The starting design is a nanobody (VHH) against a putative anti-sigma-factor antagonist from Alphaproteobacteria. All structures and binding effects described here are predicted by computation, and none has been measured.

Target: MSITLSVQSAGNVATVVVRGALTSDTQTAFKQQVEPVLSNPSVSKIKLDFSGLQSIEAASSGMLMFLSATAKSKNKSLGVSNANQQVLAVMHKANLGKVLEIA

Starting design: QVKLEESGGGLVQAGGSLRLSCAASERLDGDPMMAWFRQAPGAEREFVAVIIGEGGNTYYADSVKGRFTISRDNAKVTVYLQMNNLKREDTAVYFCAVFLKDEDDPPSQKKVYWGQGTQVTVSS

Co-folded model of the target and the binder:
């Protein structure tokens, strides 16, 4: 079980294409791969493209809370697009729509 | 503007406990995301814990998981951080933050409100 991120930059916008599954086993790898984007001073807007994200464990939805808080602490916006129905259901149950733009 | 005031910091022996409080100057409707960050001398500010909603949806940094508990007052004016089994590496200035979503155009990150910080010092 794995997770990989591909980062595409255009000006101040970084689009992060996420493939795989977000679980207790993959969340460390996810965090390590997103850190350069969060720390990049040229990036002010982060778009998480979940089109390749097959699933998310409910226990790992807190990783998205962490990402939202961390991005906001660095004055960056964070949004999510293209999530499948299972991922959307987990995100909505965790109230993530209050802190993320979900498209 | 919302003002945040932290309290509860101080000097404590390793293994001890402290409870931090962060009081908002006004009621925070809409169940905003609320968090604690900390900054050790010479380091960047780092994430500690976050809470969203009244149901206690929480997430913790690995370094504090199992020892720290974030919670909030149902009156929506105070967030707490219970810190147990404190270690010397927990020494830092602790900041609370409140994150508000702008519902108009793309979310404004200027809606983050920070407290002034409270010092926690853990001695042997």
């Amino acid at each position: 079980m794995s997770i990989t991120l591909s980062v595409q930059s255009a000006g101040n916008v970084a689009t992060v294409v996420v493939r795989g599954a977000l679980t207790s086993d993959t969340q460390t790898a996810f965090k390590q791969q997103v850190e350069p984007v969060l720390s990049n001073p040229s990036v002010s807007k982060i778009k998480l493209d979940f089109s390749g994200l097959q699933s998310i464990e409910a226990a790992s939805s807190g990783m998205l809370m962490f990402l939202s808080a961390t991005a906001k602490s660095k004055n960056k916006s964070l949004g999510v697009s293209n999530a499948n129905q299972q991922v959307l259901a987990v995100m909505h149950k965790a109230n993530l729509g209050k802190v993320l733009e979900i498209a | 503007q919302v003002k945040l005031e932290e309290s509860g910091g101080g000097l404590v022996q390793a293994g001890g406990s402290l409870r931090l409080s962060c009081a908002a100057s006004e009621r925070l409707d809409g169940d905003p995301m609320m968090a604690w960050f900390r900054q050790a001398p010479g380091a960047e500010r780092e994430f500690v814990a976050v809470i969203i909603g009244e149901g206690g949806n929480t997430y913790y940094a690995d370094s504090v998981k199992g020892r720290f508990t974030i919670s909030r007052d149902n009156a929506k004016v105070t967030v707490y951080l219970q810190m147990n089994n404190l270690k010397r590496e927990d020494t830092a200035v602790y900041f609370c933050a409140v994150f508000l979503k702008d519902e108009d155009d793309p979310p404004s990150q200027k809606k983050v409100y920070w407290g002034q910080g409270t010092q926690v010092t853990v001695s042997s």

Residues are numbered sequentially along each chain, without an antibody numbering scheme. The binder lies along a target helix carrying M65, F66, A69, K72 and S73, which it meets with all three CDRs and with framework residues F37, F47 and W114. It also reaches a second target patch, from A94 to V99. Each variant is built on the best design so far, the incumbent, and compared with it.

## Variant 1: M33V, Y59T, P106A

Binder M33 in CDR1 touches target S68, A69, K72 and V99, Y59 in CDR2 covers target G62, M63 and F66, and P106 in CDR3 has no steady partner. Replacing all three greatly diminishes predicted binding. The binder sits differently, with V33 against target K98 and V99 and T59 out of steady contact. The shorter side chains probably cannot cover the helix.

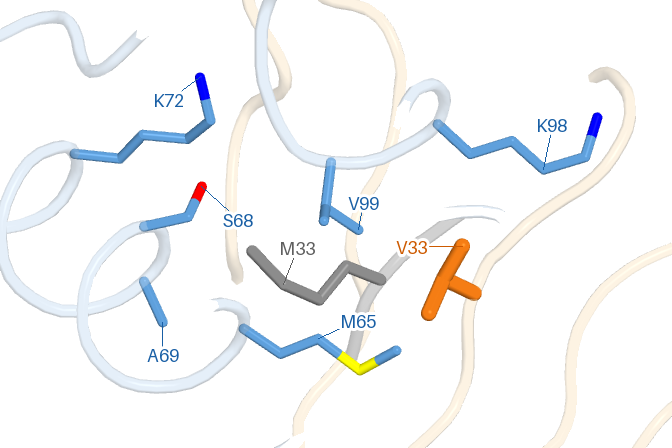
M33V near target A69, K98 and V99, with the old side chain gray, the new one orange and target residues blue. Here and below, any dashes link polar atoms that lie close in one sampled model; the discussion ignores those that don't recur across predictions.

## Variant 2: V50E

Binder V50 in CDR2 rests against target M65. Were it to become glutamate, the predicted result would be a large loss of binding. No reliable docking emerges, plausibly because burying a charge against methionine is costly.

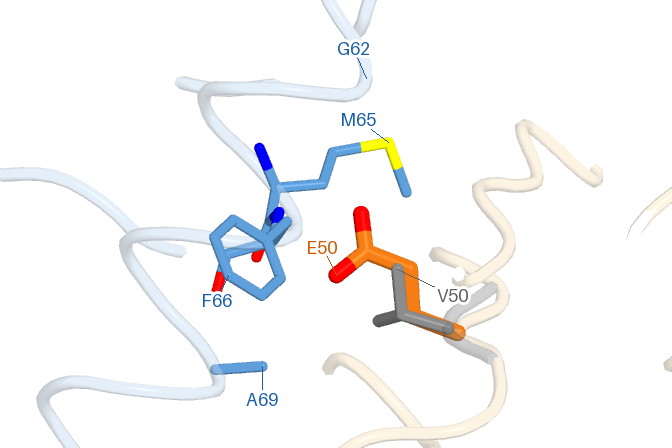
V50E laid onto the earlier pose, near target M65 and F66.

## Variant 3: V50I

The same valine, beside target M65, now gains one carbon. Taken alone, V50I is predicted to bind far less tightly than the incumbent. I50 still meets M65, but the pose shifts, parting binder M33 from target A69 and binder I52 from target N95 and V99. New CDR3 contacts do not compensate. Space here seems tight, even for a hydrophobic side chain.

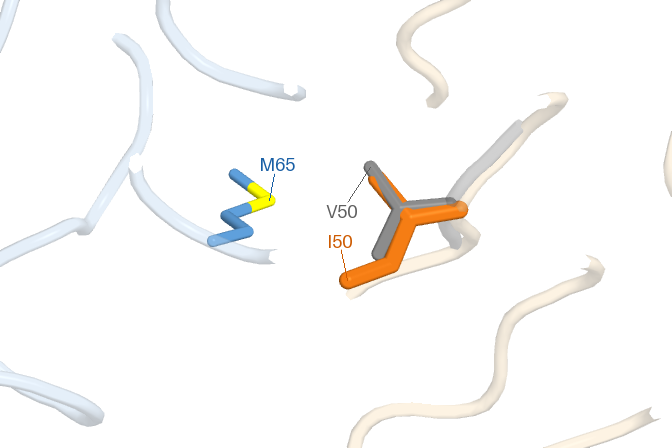
V50I beside target M65, with the old binder laid onto the new pose.

## Variant 4: V50P, N57R, Y59F

Within CDR2, V50 meets target M65, N57 hydrogen-bonds to the backbone of target A94, and Y59 covers the helix. The modelled complex with all three replaced holds far less tightly and has no dependable arrangement. Proline may distort the strand, though its effect cannot be separated from the others.

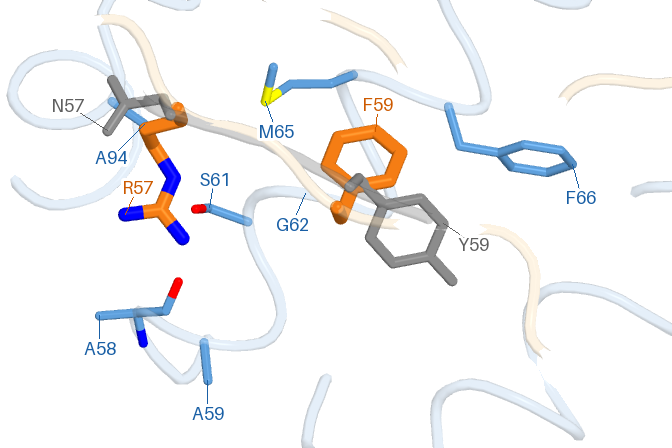
Y59F and N57R laid onto the earlier pose, near target G62, F66 and A94.

## Variant 5: F99W

Here a larger ring is examined at binder F99, which lies in CDR3 against target A69 and K72. Predicted binding is diminished. W99 keeps those partners and adds target V99, but the binder shifts and loses the same M33 and I52 contacts as with V50I. The added bulk probably displaces its neighbours.

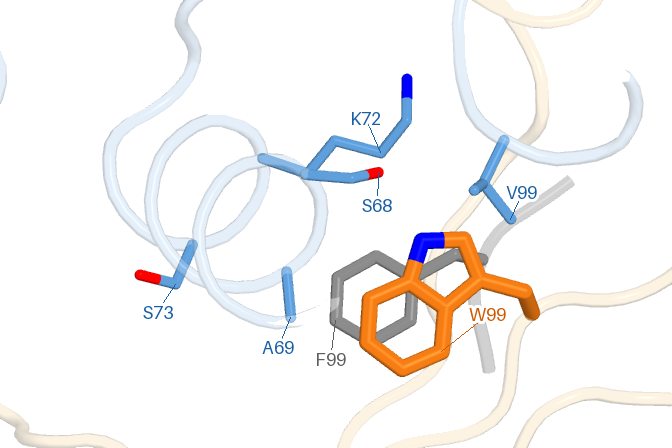
F99W near target A69, K72 and V99.

## Variant 6: Y59T, Q109D

Binder Y59 covers target G62, M63 and F66, while Q109 in CDR3 touches target N75. Adopting both replacements would bring a large predicted loss of binding. The binder finds no convincing placement. Removal of the ring, shared with variant 1, is a likely contributor.

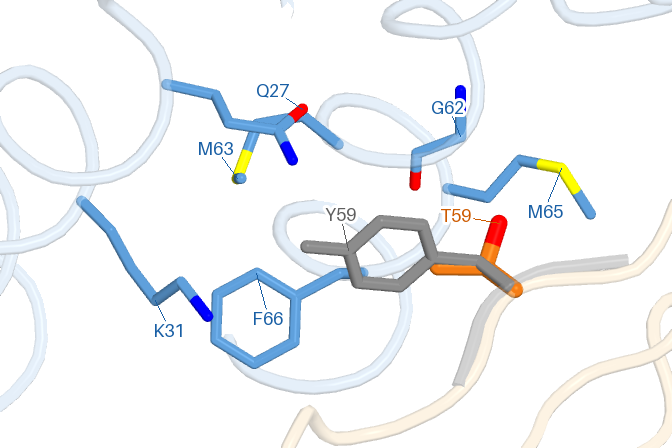
Y59T laid onto the earlier pose, near target G62, M63 and F66.

## Variant 7: I52T, Y59R, Q109R

Binder I52 in CDR2 bridges target M65, N95 and V99, and it changes along with Y59 on the helix and Q109 at target N75. This variant is expected to bind far less tightly. Its position is unresolved, perhaps because polar and charged groups now face largely nonpolar surface.

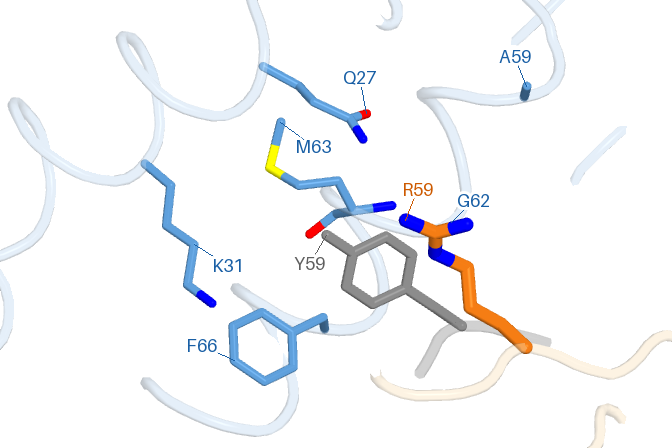
Y59R near target G62, M63 and F66.

## Variant 8: F99I, K101P, P107E

In CDR3, F99 meets target A69 and K72, K101 touches target K98 and hydrogen-bonds to the backbone of G97, and P107 has no lasting partner. The predicted complex is far weaker, with no trustworthy geometry. Proline cannot donate a hydrogen bond, and moving a proline may also reshape the loop.

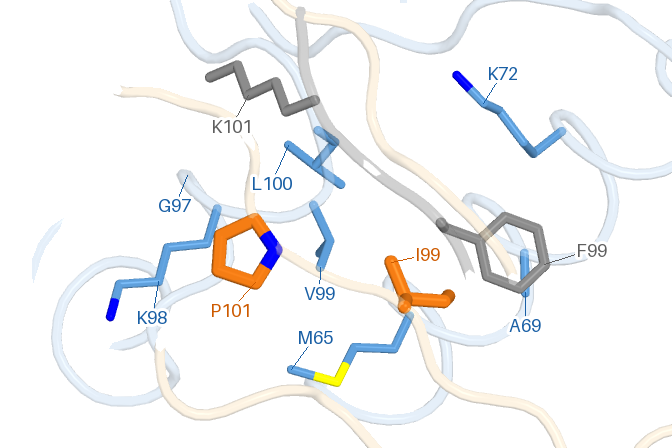
F99I and K101P near target A69, K72, G97 and K98.

## Variant 9: Y59S, P107L

Here binder Y59, over target G62, M63 and F66, is replaced together with P107, which makes no steady contact. Predicted binding falls sharply, and the docking is uncertain. Serine probably leaves the helix uncovered, although a change in CDR3 shape could contribute.

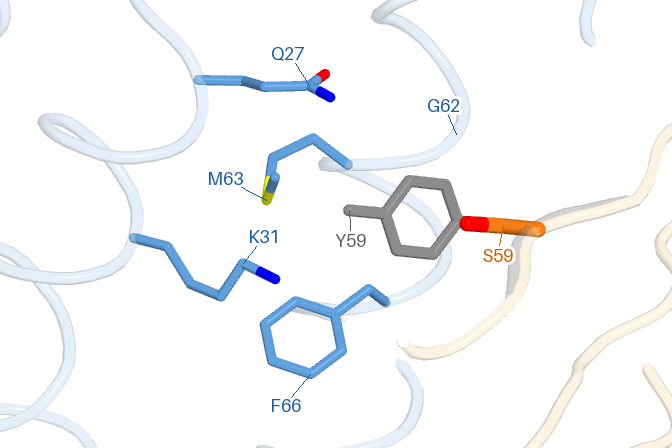
Y59S laid onto the earlier pose, near target G62, M63 and F66.

## Variant 10: N57Y, Y59F, F99L

Binder N57 bonds to the backbone of target A94, while Y59 and F99 lie along the helix. Were all three replaced, the predicted loss of binding would be large. No reliable pose appears. As in variant 4, a ring at 59 does not suffice when the other positions change too.

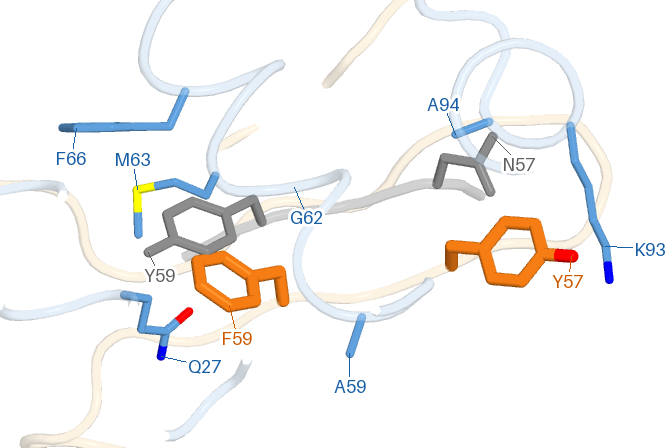
Y59F and N57Y near target G62, F66 and A94.

## Variant 11: Y59V, V112E

Binder Y59 covers target G62, M63 and F66, and V112 in CDR3 touches target K72. Together, the replacements are predicted to bind far less tightly. The complex is too uncertain to show whether E112 pairs with K72, and any attraction may be outweighed by losing the ring.

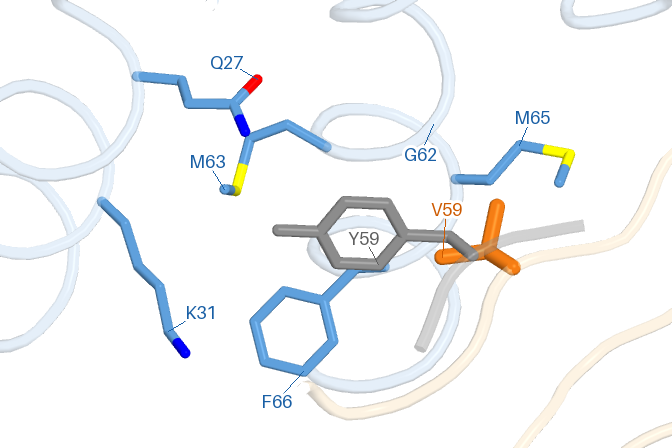
Y59V near target G62, M63 and F66.

## Variant 12: D31Y, I52L, Y59G

Binder D31 in CDR1 forms a salt bridge with target K98, I52 bridges the two patches, and Y59 covers the helix. The computed complex is far weaker and has no settled arrangement. Losing both the charge pair and the ring is a plausible cause, so this says little about leucine at 52.

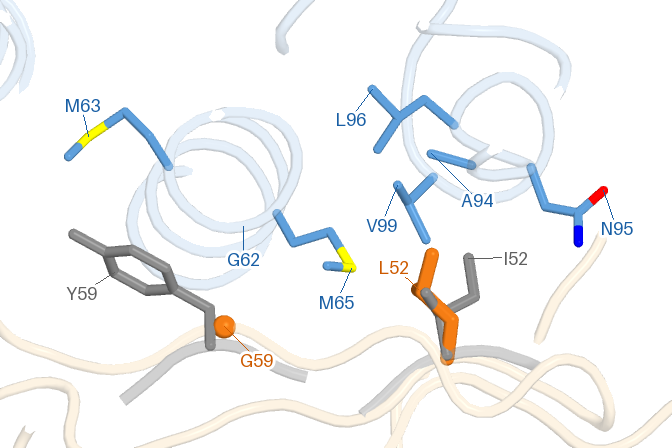
I52L and Y59G near target G62, M65, N95 and V99.

## Variant 13: G30S, V112S

Here serines are examined at binder G30, a CDR1 residue without a steady partner, and V112, which touches target K72. Predicted binding is enhanced, and this becomes the incumbent. S30 has no steady contact and S112 only grazes K72. However, the backbone of binder L100 now hydrogen-bonds to K72, while binder N57 and K101 rest against target A94 and V99, respectively. The loops may settle more closely, but neither serine can be credited alone.

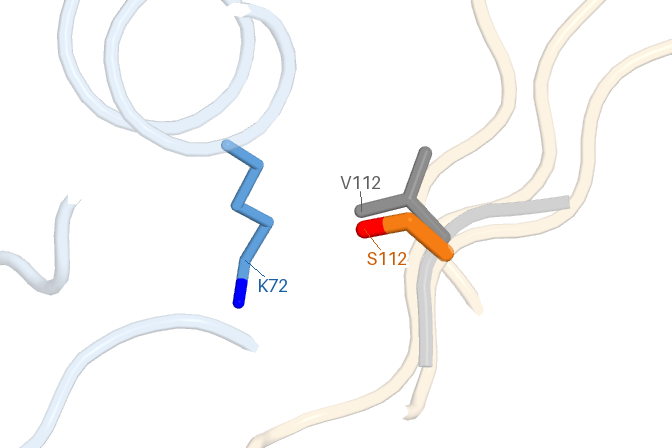
V112S beside target K72.

## Variant 14: T58I, Y59L

Binder T58 in CDR2 only brushes target M65, next to Y59 on G62, M63 and F66. Taking on both replacements would mean a predicted loss of binding. I58 remains marginal, while L59 keeps G62 and F66 but trades M63 for M65. Leucine may be a partial substitute for the flat ring.

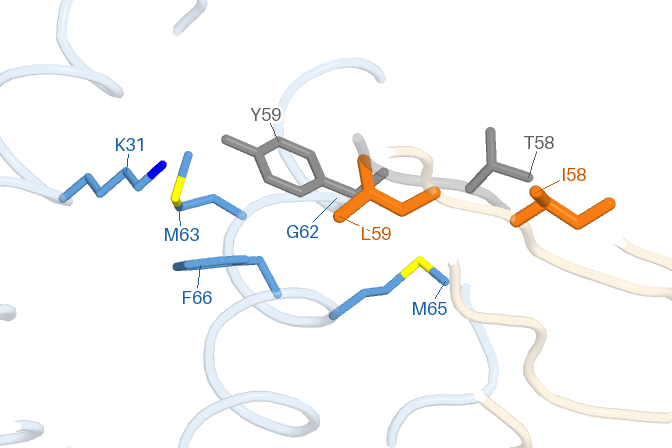
Y59L and T58I near target G62, M63, M65 and F66.

## Variant 15: I52F

Binder I52 sits among target M65, N95 and V99. Taken alone, I52F is predicted to bind less tightly. The ring keeps those partners and reaches target K98, and binder D62 pairs with target K31. Yet binder D31 loses its salt bridge to K98, and N57 no longer rests against target A94. The rigid ring may crowd this corner.

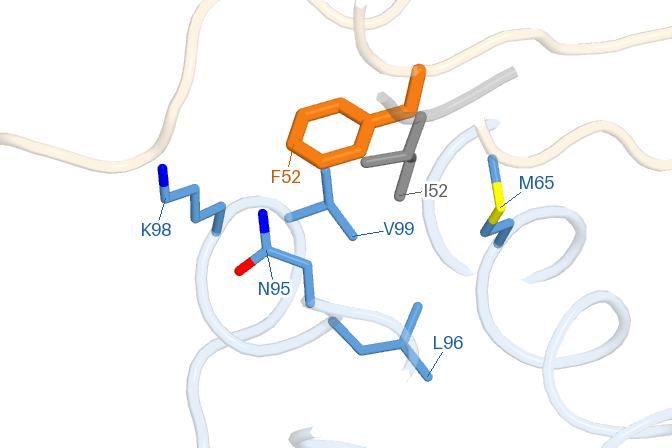
I52F near target M65, N95, K98 and V99.

## Variant 16: I52M

The same isoleucine, between target M65, N95 and V99, becomes methionine. The modelled complex holds more tightly and becomes the incumbent. M52 keeps the same partners, while binder M33 loses target K72 and binder N57 loses A94. The contacts do not explain the gain, though a flexible, unbranched chain may fit better than isoleucine or phenylalanine.

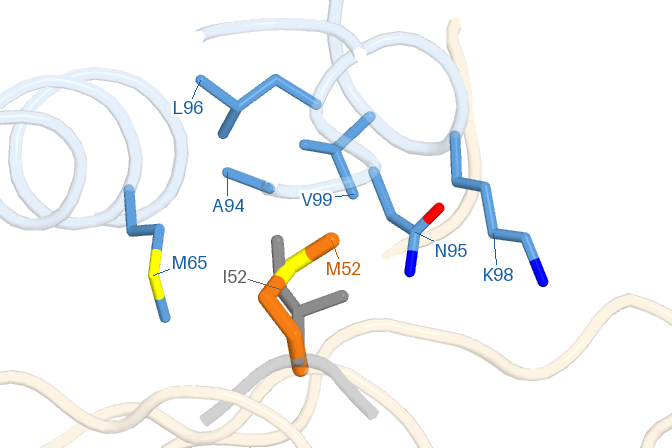
I52M near target M65, N95 and V99.

## Variant 17: P32A, E54S, K110L

Here replacements are examined at binder P32, E54 and K110, one in each CDR and none in steady contact. Predicted binding is enhanced, and all three are kept. A32 and S54 still lack steady partners, but L110 lies against target K72 and V99 and hydrogen-bonds to K72 through its backbone. Binder K101 gains a bond to the backbone of target L100, and S112 closes on K72, while F47 loses target A69. Leucine plausibly suits this spot by meeting valine and lysine's hydrocarbon stem without charge repulsion, although its contribution is not isolated.

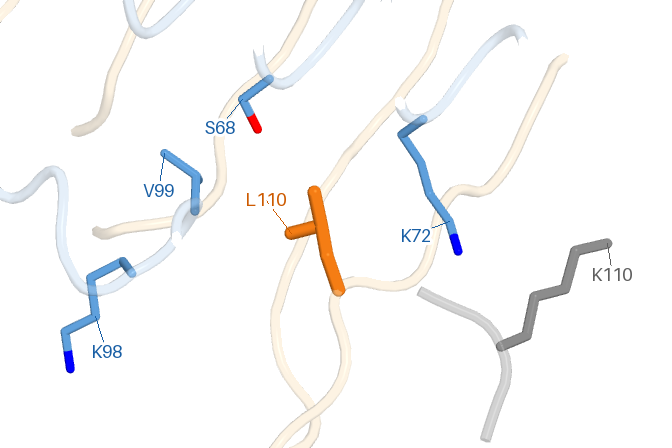
K110L near target K72 and V99, with the old binder laid onto the new pose.

## What this target wants

The best design is variant 17, carrying G30S, P32A, I52M, E54S, K110L and V112S. Its interface is modelled with confidence, and it is predicted to bind far better than the start.

Final design: QVKLEESGGGLVQAGGSLRLSCAASERLDSDAMMAWFRQAPGAEREFVAVIMGSGGNTYYADSVKGRFTISRDNAKVTVYLQMNNLKREDTAVYFCAVFLKDEDDPPSQLKSYWGQGTQVTVSS

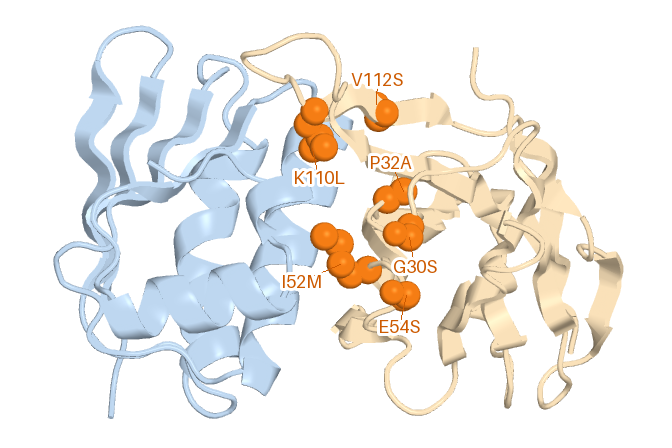
The final complex, with the target pale blue, the binder pale orange and side chains that differ from the start as orange spheres.

The predictions favor closely fitted, largely nonpolar cover for target M65, F66, A69 and V99. On the binder, that means a small valine at 50, a flexible methionine at 52 and phenylalanine rather than tryptophan at 99, supported by M33 and the framework aromatics. Tyrosine at 59 appears worth keeping, since every variant replacing it fares worse, although each also carries other replacements.

Around this core, the favored design pairs binder D31 with target K98, bonds binder K101 to the target backbone at G97 and L100, and sets L110 against target K72 and V99. The predictions argue against charge or extra bulk at binder position 50, larger rings at 52 and 99, and added contacts that come at the cost of the existing fit.